Q: What is the target?

A: A Candida protein containing a C2H2-type domain, possibly only part of the full chain. All structures and outcomes here are computed; none comes from a measurement.

Q: The target sequence is MSKRVREEKEEEEQSTNSRITGDQSILCNYHPCFNQAFEDYQQYHLHVVSIHEHTCESCLKVFPNKSFLSLHIDENHNPLLQIKQERGDKIFKCYTESCKAVFSNPKERKHHLIEIHNYPIDYPFNIVNDGI

The starting 63-residue minibinder is QRKFIRRLRRIIKIFKWELRQKIKNGSFNDEKYRQIINYLEKMLEKYEKEEKRLRKKQKKSSQ

Structure prediction before any mutation:
């Protein structure tokens, strides 16, 4: 196995490939960040974990946290919950994790979020279906 | 470009709301969201400025 391939020269600038990762800004290529630069790996890692870590494997949509990803999977990719909904069961959970309210449709949930949890009227309530 | 700018505004709105809830509930881990919001707002400012510049160019070439 040839290890020399990695540490070959790139003579001009030292630390060759690390130029992009070690000495330079780190770029995020994930939509929607489009090449945003970060000064160090800690900031980049925090960014990825916070924005991009919660991606739906079924449809590749991205969510702001684990809670919204779970709601998305339940409402869009869970056949058992779809059957429950067709029976008239309440399957649409409140966005606030500490709240145990469940609703028959997204419209009732939206009204609850605005009235009980003071969500802004212009909040993007379609986040569970569309992602961020 | 306009689609991307709208998406940035949407994302910033979502994270600002999440930060507000973390502060309200006494969460100690709010620095992460503050950093994300700050970067997103800087990125939005950059792209809004670039869109203005591109509009000026279009206007110039059409009259």
């Amino acid at each position: 196995m040839s290890k020399r391939v990695r540490e070959e020269k790139e003579e001009e600038e030292q630390s060759t490939n690390s130029r992009i990762t070690g000495d330079q800004s780190i770029l995020c290529n994930y939509h929607p960040c489009f090449n945003q630069a970060f000064e160090d790996y800690q900031q980049y890692h925090l960014h990825v974990v916070s924005i991009h870590e919660h991606t739906c494997e079924s449809c590749l949509k991205v969510f702001p946290n684990k809670s919204f990803l779970s709601l998305h999977i339940d409402e869009n990719h869970n056949p058992l919950l779809q059957i429950k909904q067709e029976r008239g069961d309440k399957i649409f959970k409140c966005y606030t994790e500490s709240c145990k309210a469940v609703f028959s449709n997204p419209k009732e949930r939206k009204h609850h979020l605005i009235e009980i949890h003071n969500y802004p009227i212009d909040y993007p309530f379609n986040i569970v279906n569309d992602g961020i | 470009q306009r689609k991307f700018i709208r998406r940035l505004r949407r994302i910033i709105k979502i994270f600002k709301w999440e930060l507000r809830q973390k502060i309200k509930n006494g969460s100690f881990n709010d620095e992460k969201y503050r950093q994300i919001i700050n970067y997103l707002e800087k990125m939005l400012e950059k792209y809004e400025k670039e869109e203005k510049r591109l509009r000026k160019k279009q206007k110039k070439s059409s009259q």

Where does it sit?

A: Its helix 1 lies mainly against target loops, around Pro64, Asn118 to Asn126, and Ile132. Helix 2 meets a target strand carrying Gln36 and Phe38 and a helix carrying Leu46 and Ser50. Each variant adds binder mutations to the template, the best design so far.

Q: How does R7K+I11L+M43R bind compared with the template?

A: About equally, by prediction. In helix 1, Lys7 loses arginine's hydrogen bond to the backbone of the target's Ile132, while Leu11 adds a contact with target Pro64. In helix 2, Arg43 hydrogen-bonds to target Gln36, where methionine only packed. Gains and losses may cancel, and the template stays.

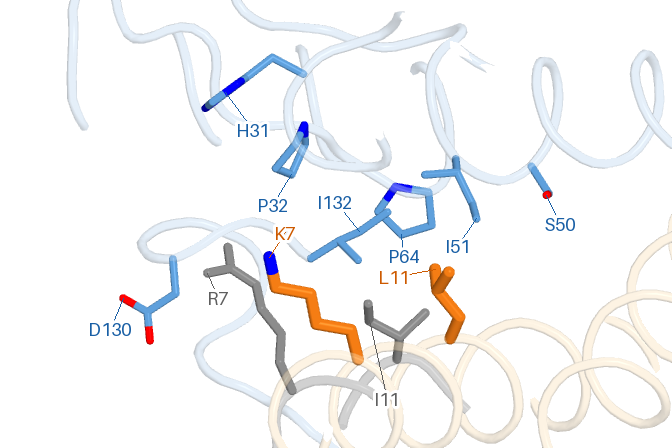
I11L and R7K near target Pro64 and Ile132, with old side chains gray, new ones orange and target residues blue. Throughout, dashed lines are the polar contacts of just the one model drawn; the text counts only contacts that most of the models share.

Q: Does R10I+F15W+W17Y+E18V give the target a stronger partner?

A: No, a much weaker one is predicted, with no reliable placement. Isoleucine cannot make the binder's Arg10 hydrogen bonds to target Asn126 and Gly131, and the aromatic rings facing target Pro64 and Tyr119 both change. No single cause can be isolated.

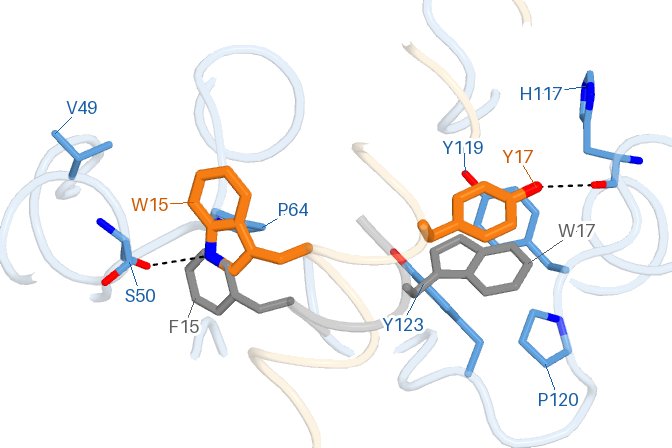
W17Y and F15W with target Pro64, Tyr119 and Tyr123.

Q: What is the outcome of W17F+E18Q+K32T+Y47W?

A: A predicted reduction, and the pose is uncertain. The binder's Trp17 lay against target residues 118 to 120 and Tyr123, and phenylalanine lacks the ring NH for its hydrogen bond to Tyr119. The other three positions had little or no contact, but they cannot be ruled out.

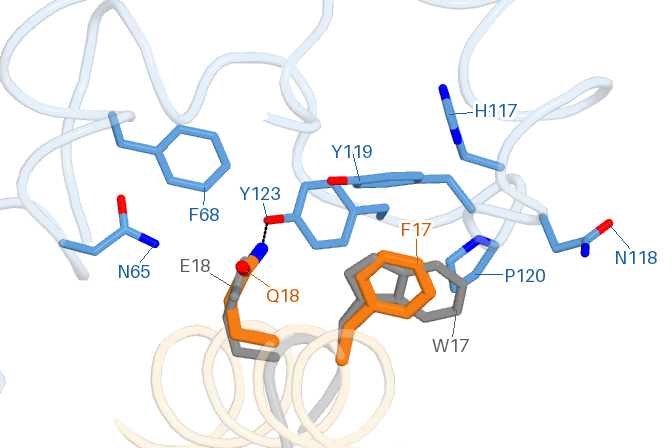
W17F and E18Q with target Asn65, Tyr119 and Tyr123.

Q: I14V+K22A+Q35L would impair recognition. True?

A: Not true; predicted recognition improves. Val14, one carbon smaller than isoleucine, still touches the target's Pro64, Tyr123, Pro124 and Ile127. Position 22 makes no lasting contact, and Leu35 only grazes target Leu46, where glutamine packed. The contacts do not explain the gain, but this becomes the template.

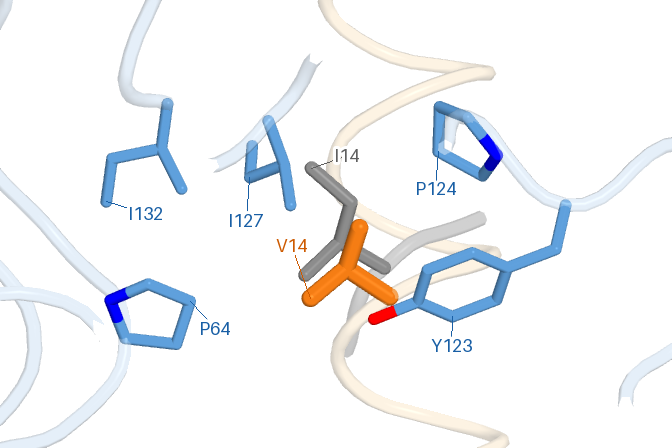
I14V among target Pro64, Tyr123, Pro124 and Ile127.

Q: Is binding preserved, improved or reduced following F4M+F15Y+I36L+Y39F?

A: Greatly improved, in the model. In helix 2, Tyr39 touched only the target's Phe38, whereas Phe39 also reaches Gln43, Leu46 and His47. Leu36 trades target Ser50 for Leu46. In helix 1, Tyr15 adds a hydrogen bond to the backbone of target Pro64, and position 4 stays off the interface.

Plausibly, losing a hydroxyl lets ring 39 settle among its neighbors, while gaining one gives ring 15 a polar anchor. The credit cannot be divided, and all four mutations enter the template.

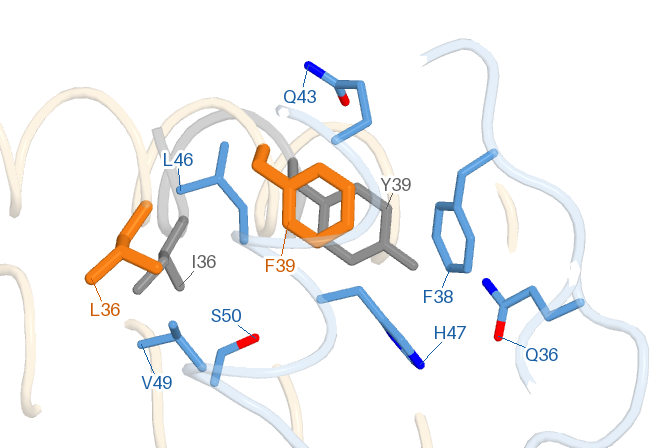
Y39F and I36L with target Phe38, Gln43, Leu46 and His47.

Q: Imagine the template with V14S+E18Y+Y47W. How would its affinity compare?

A: Predicted affinity is far lower, and no dependable pose emerges. Serine puts a small polar group where the binder's Val14 met the rings of target Pro64, Tyr123 and Pro124, probably a poor match. Larger side chains at the marginal positions 18 and 47 may also interfere.

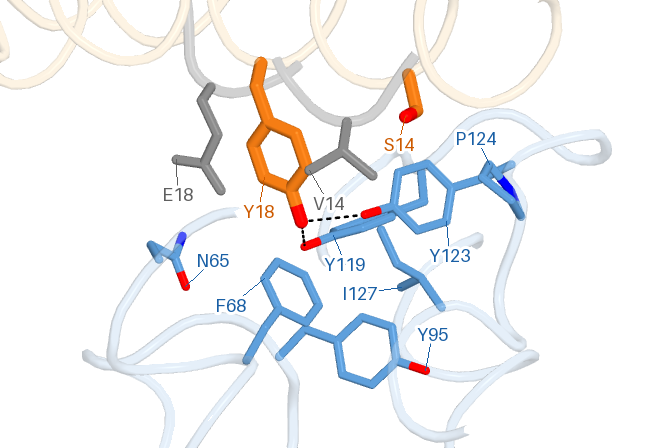
V14S and E18Y with target Asn65, Phe68, Tyr123 and Pro124.

Q: How does R7V+K13Y+L35F bind relative to the template?

A: Much more weakly, by prediction. Val7 loses arginine's contact with the target's Ile132. Tyr13 hydrogen-bonds to target Asp122 but, being uncharged, cannot keep lysine's salt bridge. Phe35 adds target Ser50, yet the binder's Ile11 loses both Ser50 and Pro64. The new aromatic contacts seem not to repay these losses.

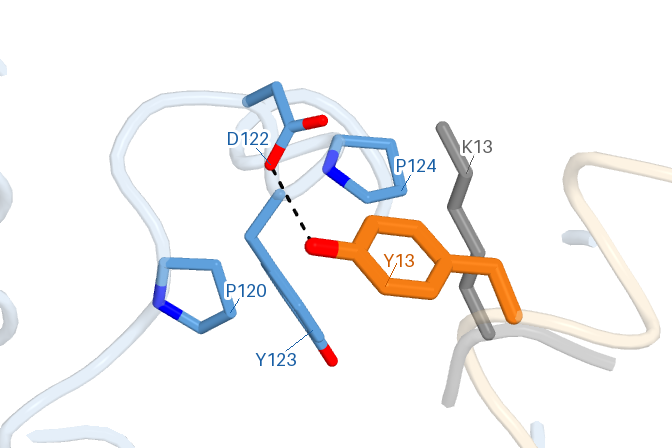
K13Y beside target Pro120, Asp122 and Pro124.

Q: Would R10Y+L40Y+M43F make a stronger partner?

A: No, the model gives a far weaker one, in a shifted pose. Tyr10 keeps the hydrogen bond to the target's Gly131 backbone but loses the one to Asn126. Tyr40 touches target Ile51 instead of Ser50, and Phe43 rests on target Gln36. Extra bulk in helix 2 may displace the binder.

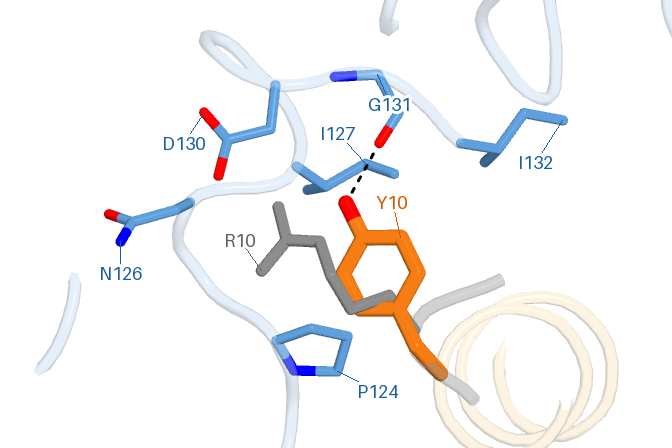
R10Y beside target Pro124, Asn126 and Gly131.

Q: What comes of V14F+W17N+F39N+M43Q?

A: A large predicted reduction, and the binder moves. Phe14 reaches the target's Phe68 and Ile127 but leaves Pro124. Asn17 loses the hydrogen bond to target Tyr119, and Asn39 keeps only target Phe38, which Gln43 also touches. Swapping two broad rings for small amides probably sacrifices buried surface.

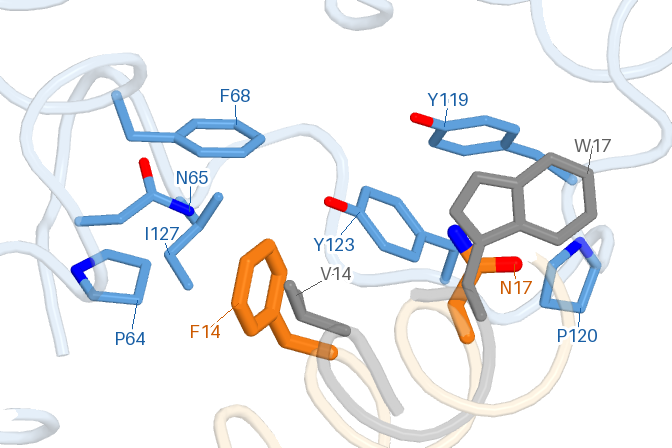
V14F and W17N with target Pro64, Phe68, Tyr119 and Tyr123.

Q: I11L+W17F+G26N+L54E would impair recognition. True?

A: Not true; predicted recognition stays about steady. Leu11 keeps isoleucine's target partners, Ser50, Pro64 and Ile132. Phe17 loses target Asn118 and the hydrogen bond, but still lies against Tyr119, Pro120 and Tyr123. Positions 26 and 54 are off the interface.

Ring packing thus appears to matter more than that bond, and W17F alone may not explain the earlier loss. The template is unchanged.

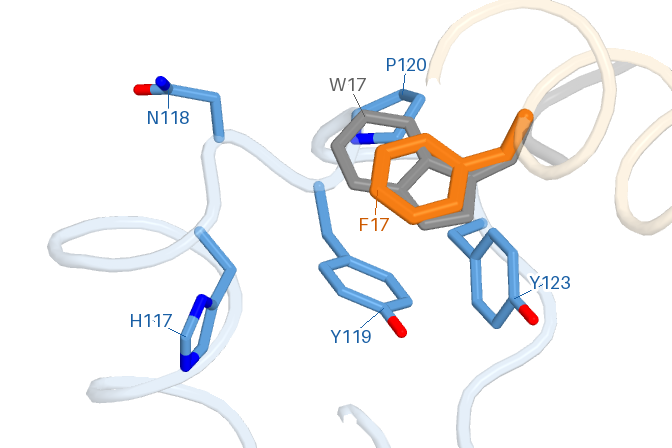
W17F against target Tyr119, Pro120 and Tyr123.

Q: Is binding preserved, improved or reduced by R10E+I11V+V14Y+L36H?

A: Sharply reduced in the prediction, with no trustworthy pose. Glutamate reverses the charge of the binder's Arg10 and cannot donate its hydrogen bonds. Tyr14 may crowd the space beside target Pro64, Val11 is shorter than isoleucine, and His36 brings polarity where leucine met target Leu46. Any of these could contribute.

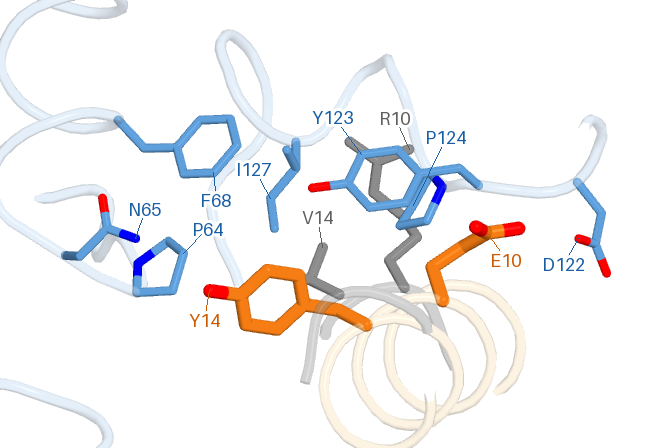
V14Y and R10E with target Pro64, Tyr123 and Pro124.

Q: Suppose the only changes are V14I+L35Y+Y47D. How would affinity compare?

A: It is predicted to be far lower. The pose shifts, and Ile14 leaves the target's Tyr123 while gaining Ile127 and Ile132. Tyr35 still meets target Leu46, and Asp47 loses a faint contact with target Gln36. Isoleucine reached Tyr123 in the starting design, so its size alone is an unconvincing explanation.

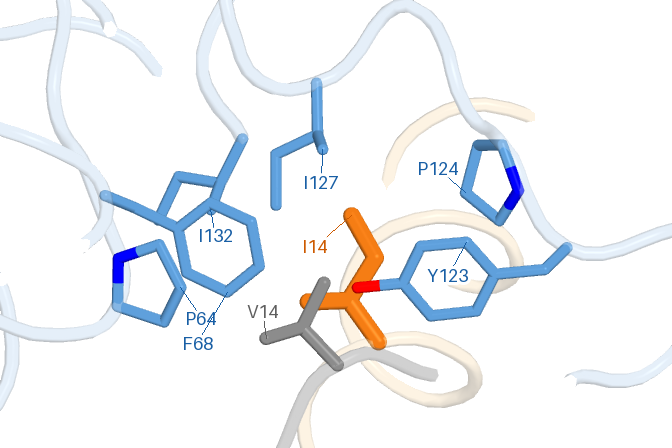
V14I among target Pro64, Pro124, Ile127 and Ile132.

Q: Describe how R7N+E18D+L40M binds compared with the template.

A: The predicted binding is much weaker. Asn7 only brushes the target's Ile132, Asp18 remains marginal, and Met40 gives up target Ser50 for a glancing contact with Ile51. The binder's Arg10 also loses its bond to target Asn126, and Ile11 loses Ser50 and Pro64, suggesting that helix 1 sits less snugly.

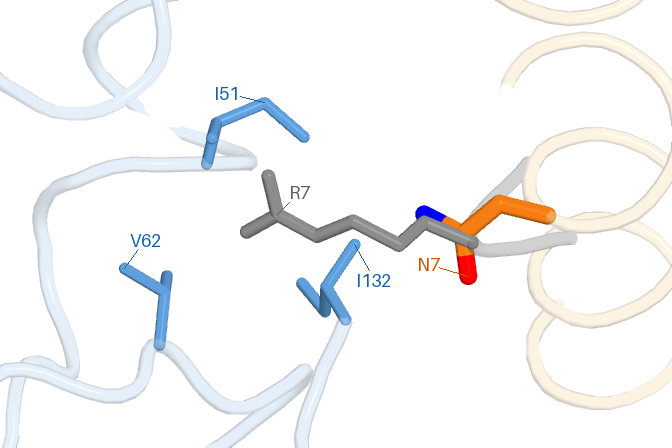
R7N near target Ile51, Val62 and Ile132.

Q: Does R7V+I11V+F39Q+L40F give a stronger partner?

A: No, a far weaker one is expected, and the binder is repositioned. Val7 leaves the target's Ile132, Val11 loses Ser50 and Pro64, and Phe40 moves to Pro32, Cys33 and Ile51. Gln39 hydrogen-bonds to target His47 but abandons Phe38, Gln43 and Leu46. One polar bond seems a poor substitute for the ring's packing.

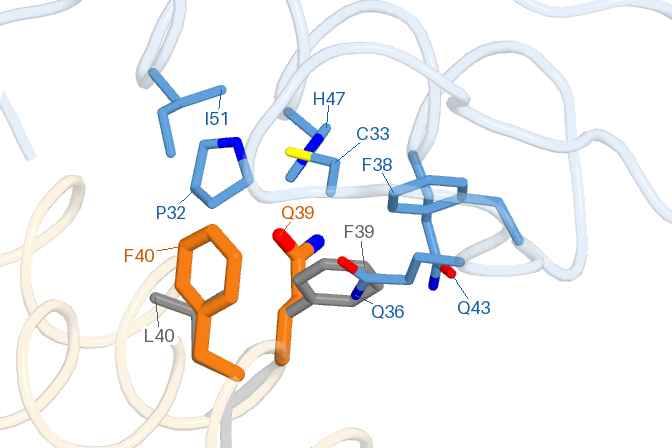
F39Q and L40F with target Pro32, His47 and Ile51, the old binder laid onto the new pose.

Q: What is the outcome of L8Q+K13W+L35F?

A: A steep predicted reduction, with an altered pose. Gln8, replacing a marginal leucine, meets the target's Pro32 and Phe34, while Phe35 leaves target Leu46 for Phe38 and Gln43. Trp13 lies on target Pro120 and Tyr123, without lysine's salt bridge to Asp122. As with Tyr13, the missing charge may matter, though both variants also carry L35F.

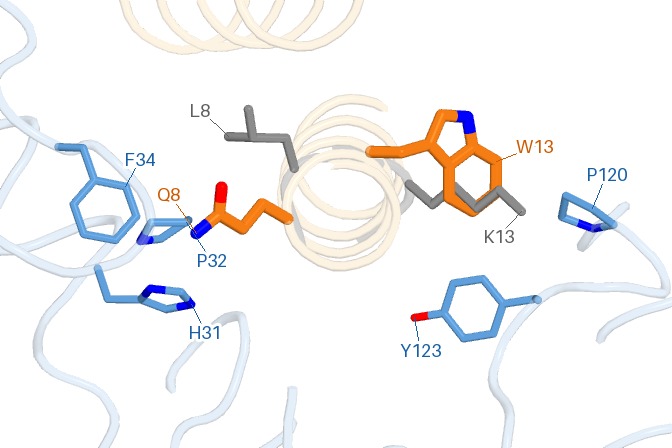
K13W and L8Q with target Pro32, Phe34, Pro120 and Tyr123, the old binder laid onto the new pose.

Q: R7L+R10K+W17Y+L36F would impair recognition. True?

A: True, and severely, in the model. Leu7 gains target contacts, but Lys10 loses the bond to target Asn126, perhaps because one amine cannot bridge as arginine's broad tip does. Tyr17 bonds to the target's His117 backbone and leaves Asn118 and Pro120. Phe36 swaps target Leu46 for Val49 and Ser50.

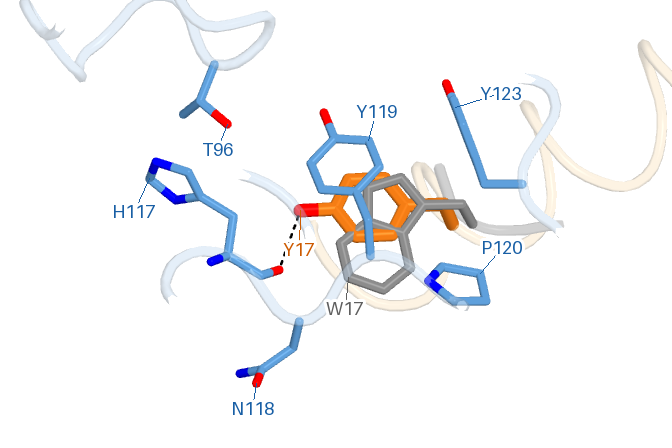
W17Y beside target His117, Tyr119 and Tyr123.

Q: Is binding preserved, improved or reduced after R10S+V14L+Y15W+L35I?

A: Predicted binding is greatly reduced, and the placement is unresolved. Ser10 is probably too short to reach the target's Asn126 and Gly131. Trp15 lacks tyrosine's hydroxyl, and Leu14 and Ile35 reshape side chains that faced target Pro64 and Leu46. Their separate effects are unknown.

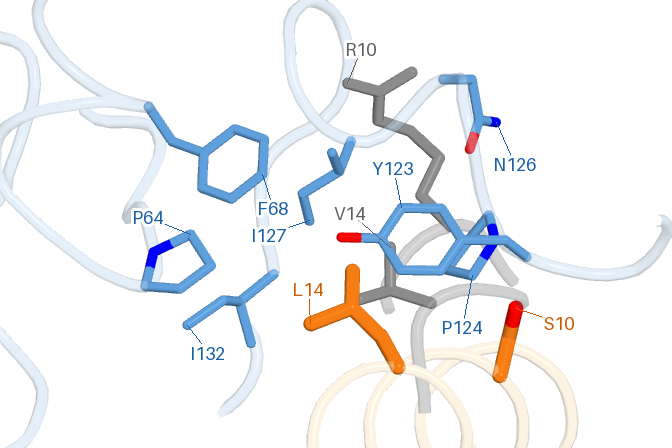
V14L and R10S with target Pro64, Pro124 and Asn126.

Q: Imagine R7M+I11V+Y15I+L35I. How would its affinity compare with the template's?

A: Far lower, as computed. Met7 gains the target's Pro32 and Ile51, but Val11 loses Ser50 and Pro64. Ile15 no longer touches the target, forfeiting tyrosine's packing and hydrogen bond at Pro64, and Ile35 loses target Leu46. Hydrophobicity seems insufficient without the shape to reach these partners.

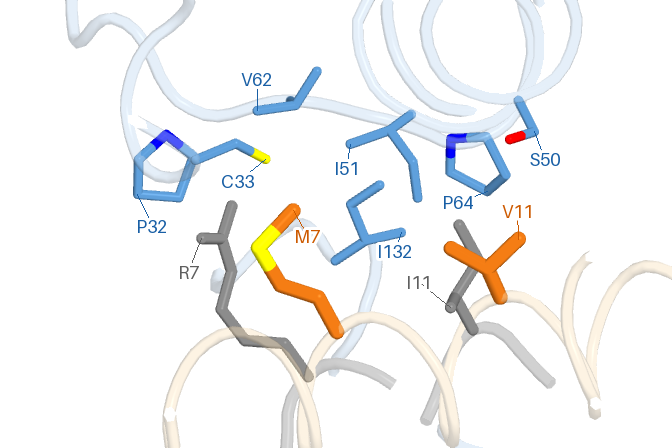
R7M and I11V with target Pro32, Ile51 and Ile132.

Q: Which design is best overall?

A: The one carrying F4M+I14V+F15Y+K22A+Q35L+I36L+Y39F, with a confidently modelled interface and far better predicted binding than the start.

Its sequence is QRKMIRRLRRIIKVYKWELRQAIKNGSFNDEKYRLLINFLEKMLEKYEKEEKRLRKKQKKSSQ

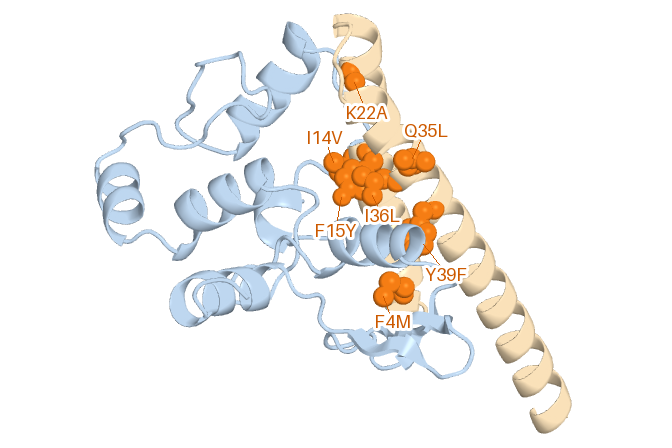
The whole final complex, target pale blue and binder pale orange, with side chains that differ from the start as orange spheres.

Q: What does this target want from a binder?

A: In helix 1, the predictions favor a compact hydrophobic core, with isoleucine or leucine at 11 and valine at 14, around the target's Pro64. Beside it they favor Tyr15, bonding to the Pro64 backbone, and tryptophan or phenylalanine at 17, against target Tyr119, Pro120 and Tyr123. Long, positive side chains complete this face: Arg7 at target Ile132, Arg10 bridging Asn126 and Gly131, and Lys13 pairing with Asp122.

In helix 2, they favor Phe39 against the target's Phe38, Gln43, Leu46 and His47, with leucines at 35, 36 and 40 covering target Leu46 and Ser50.

They disfavor replacing Arg10, shortening 7 or 11, polar or bulky residues at 14, amides at 17 or 39, and aromatic rings in place of Lys13 or the three leucines. Every variant combines several mutations, so these preferences remain inferences.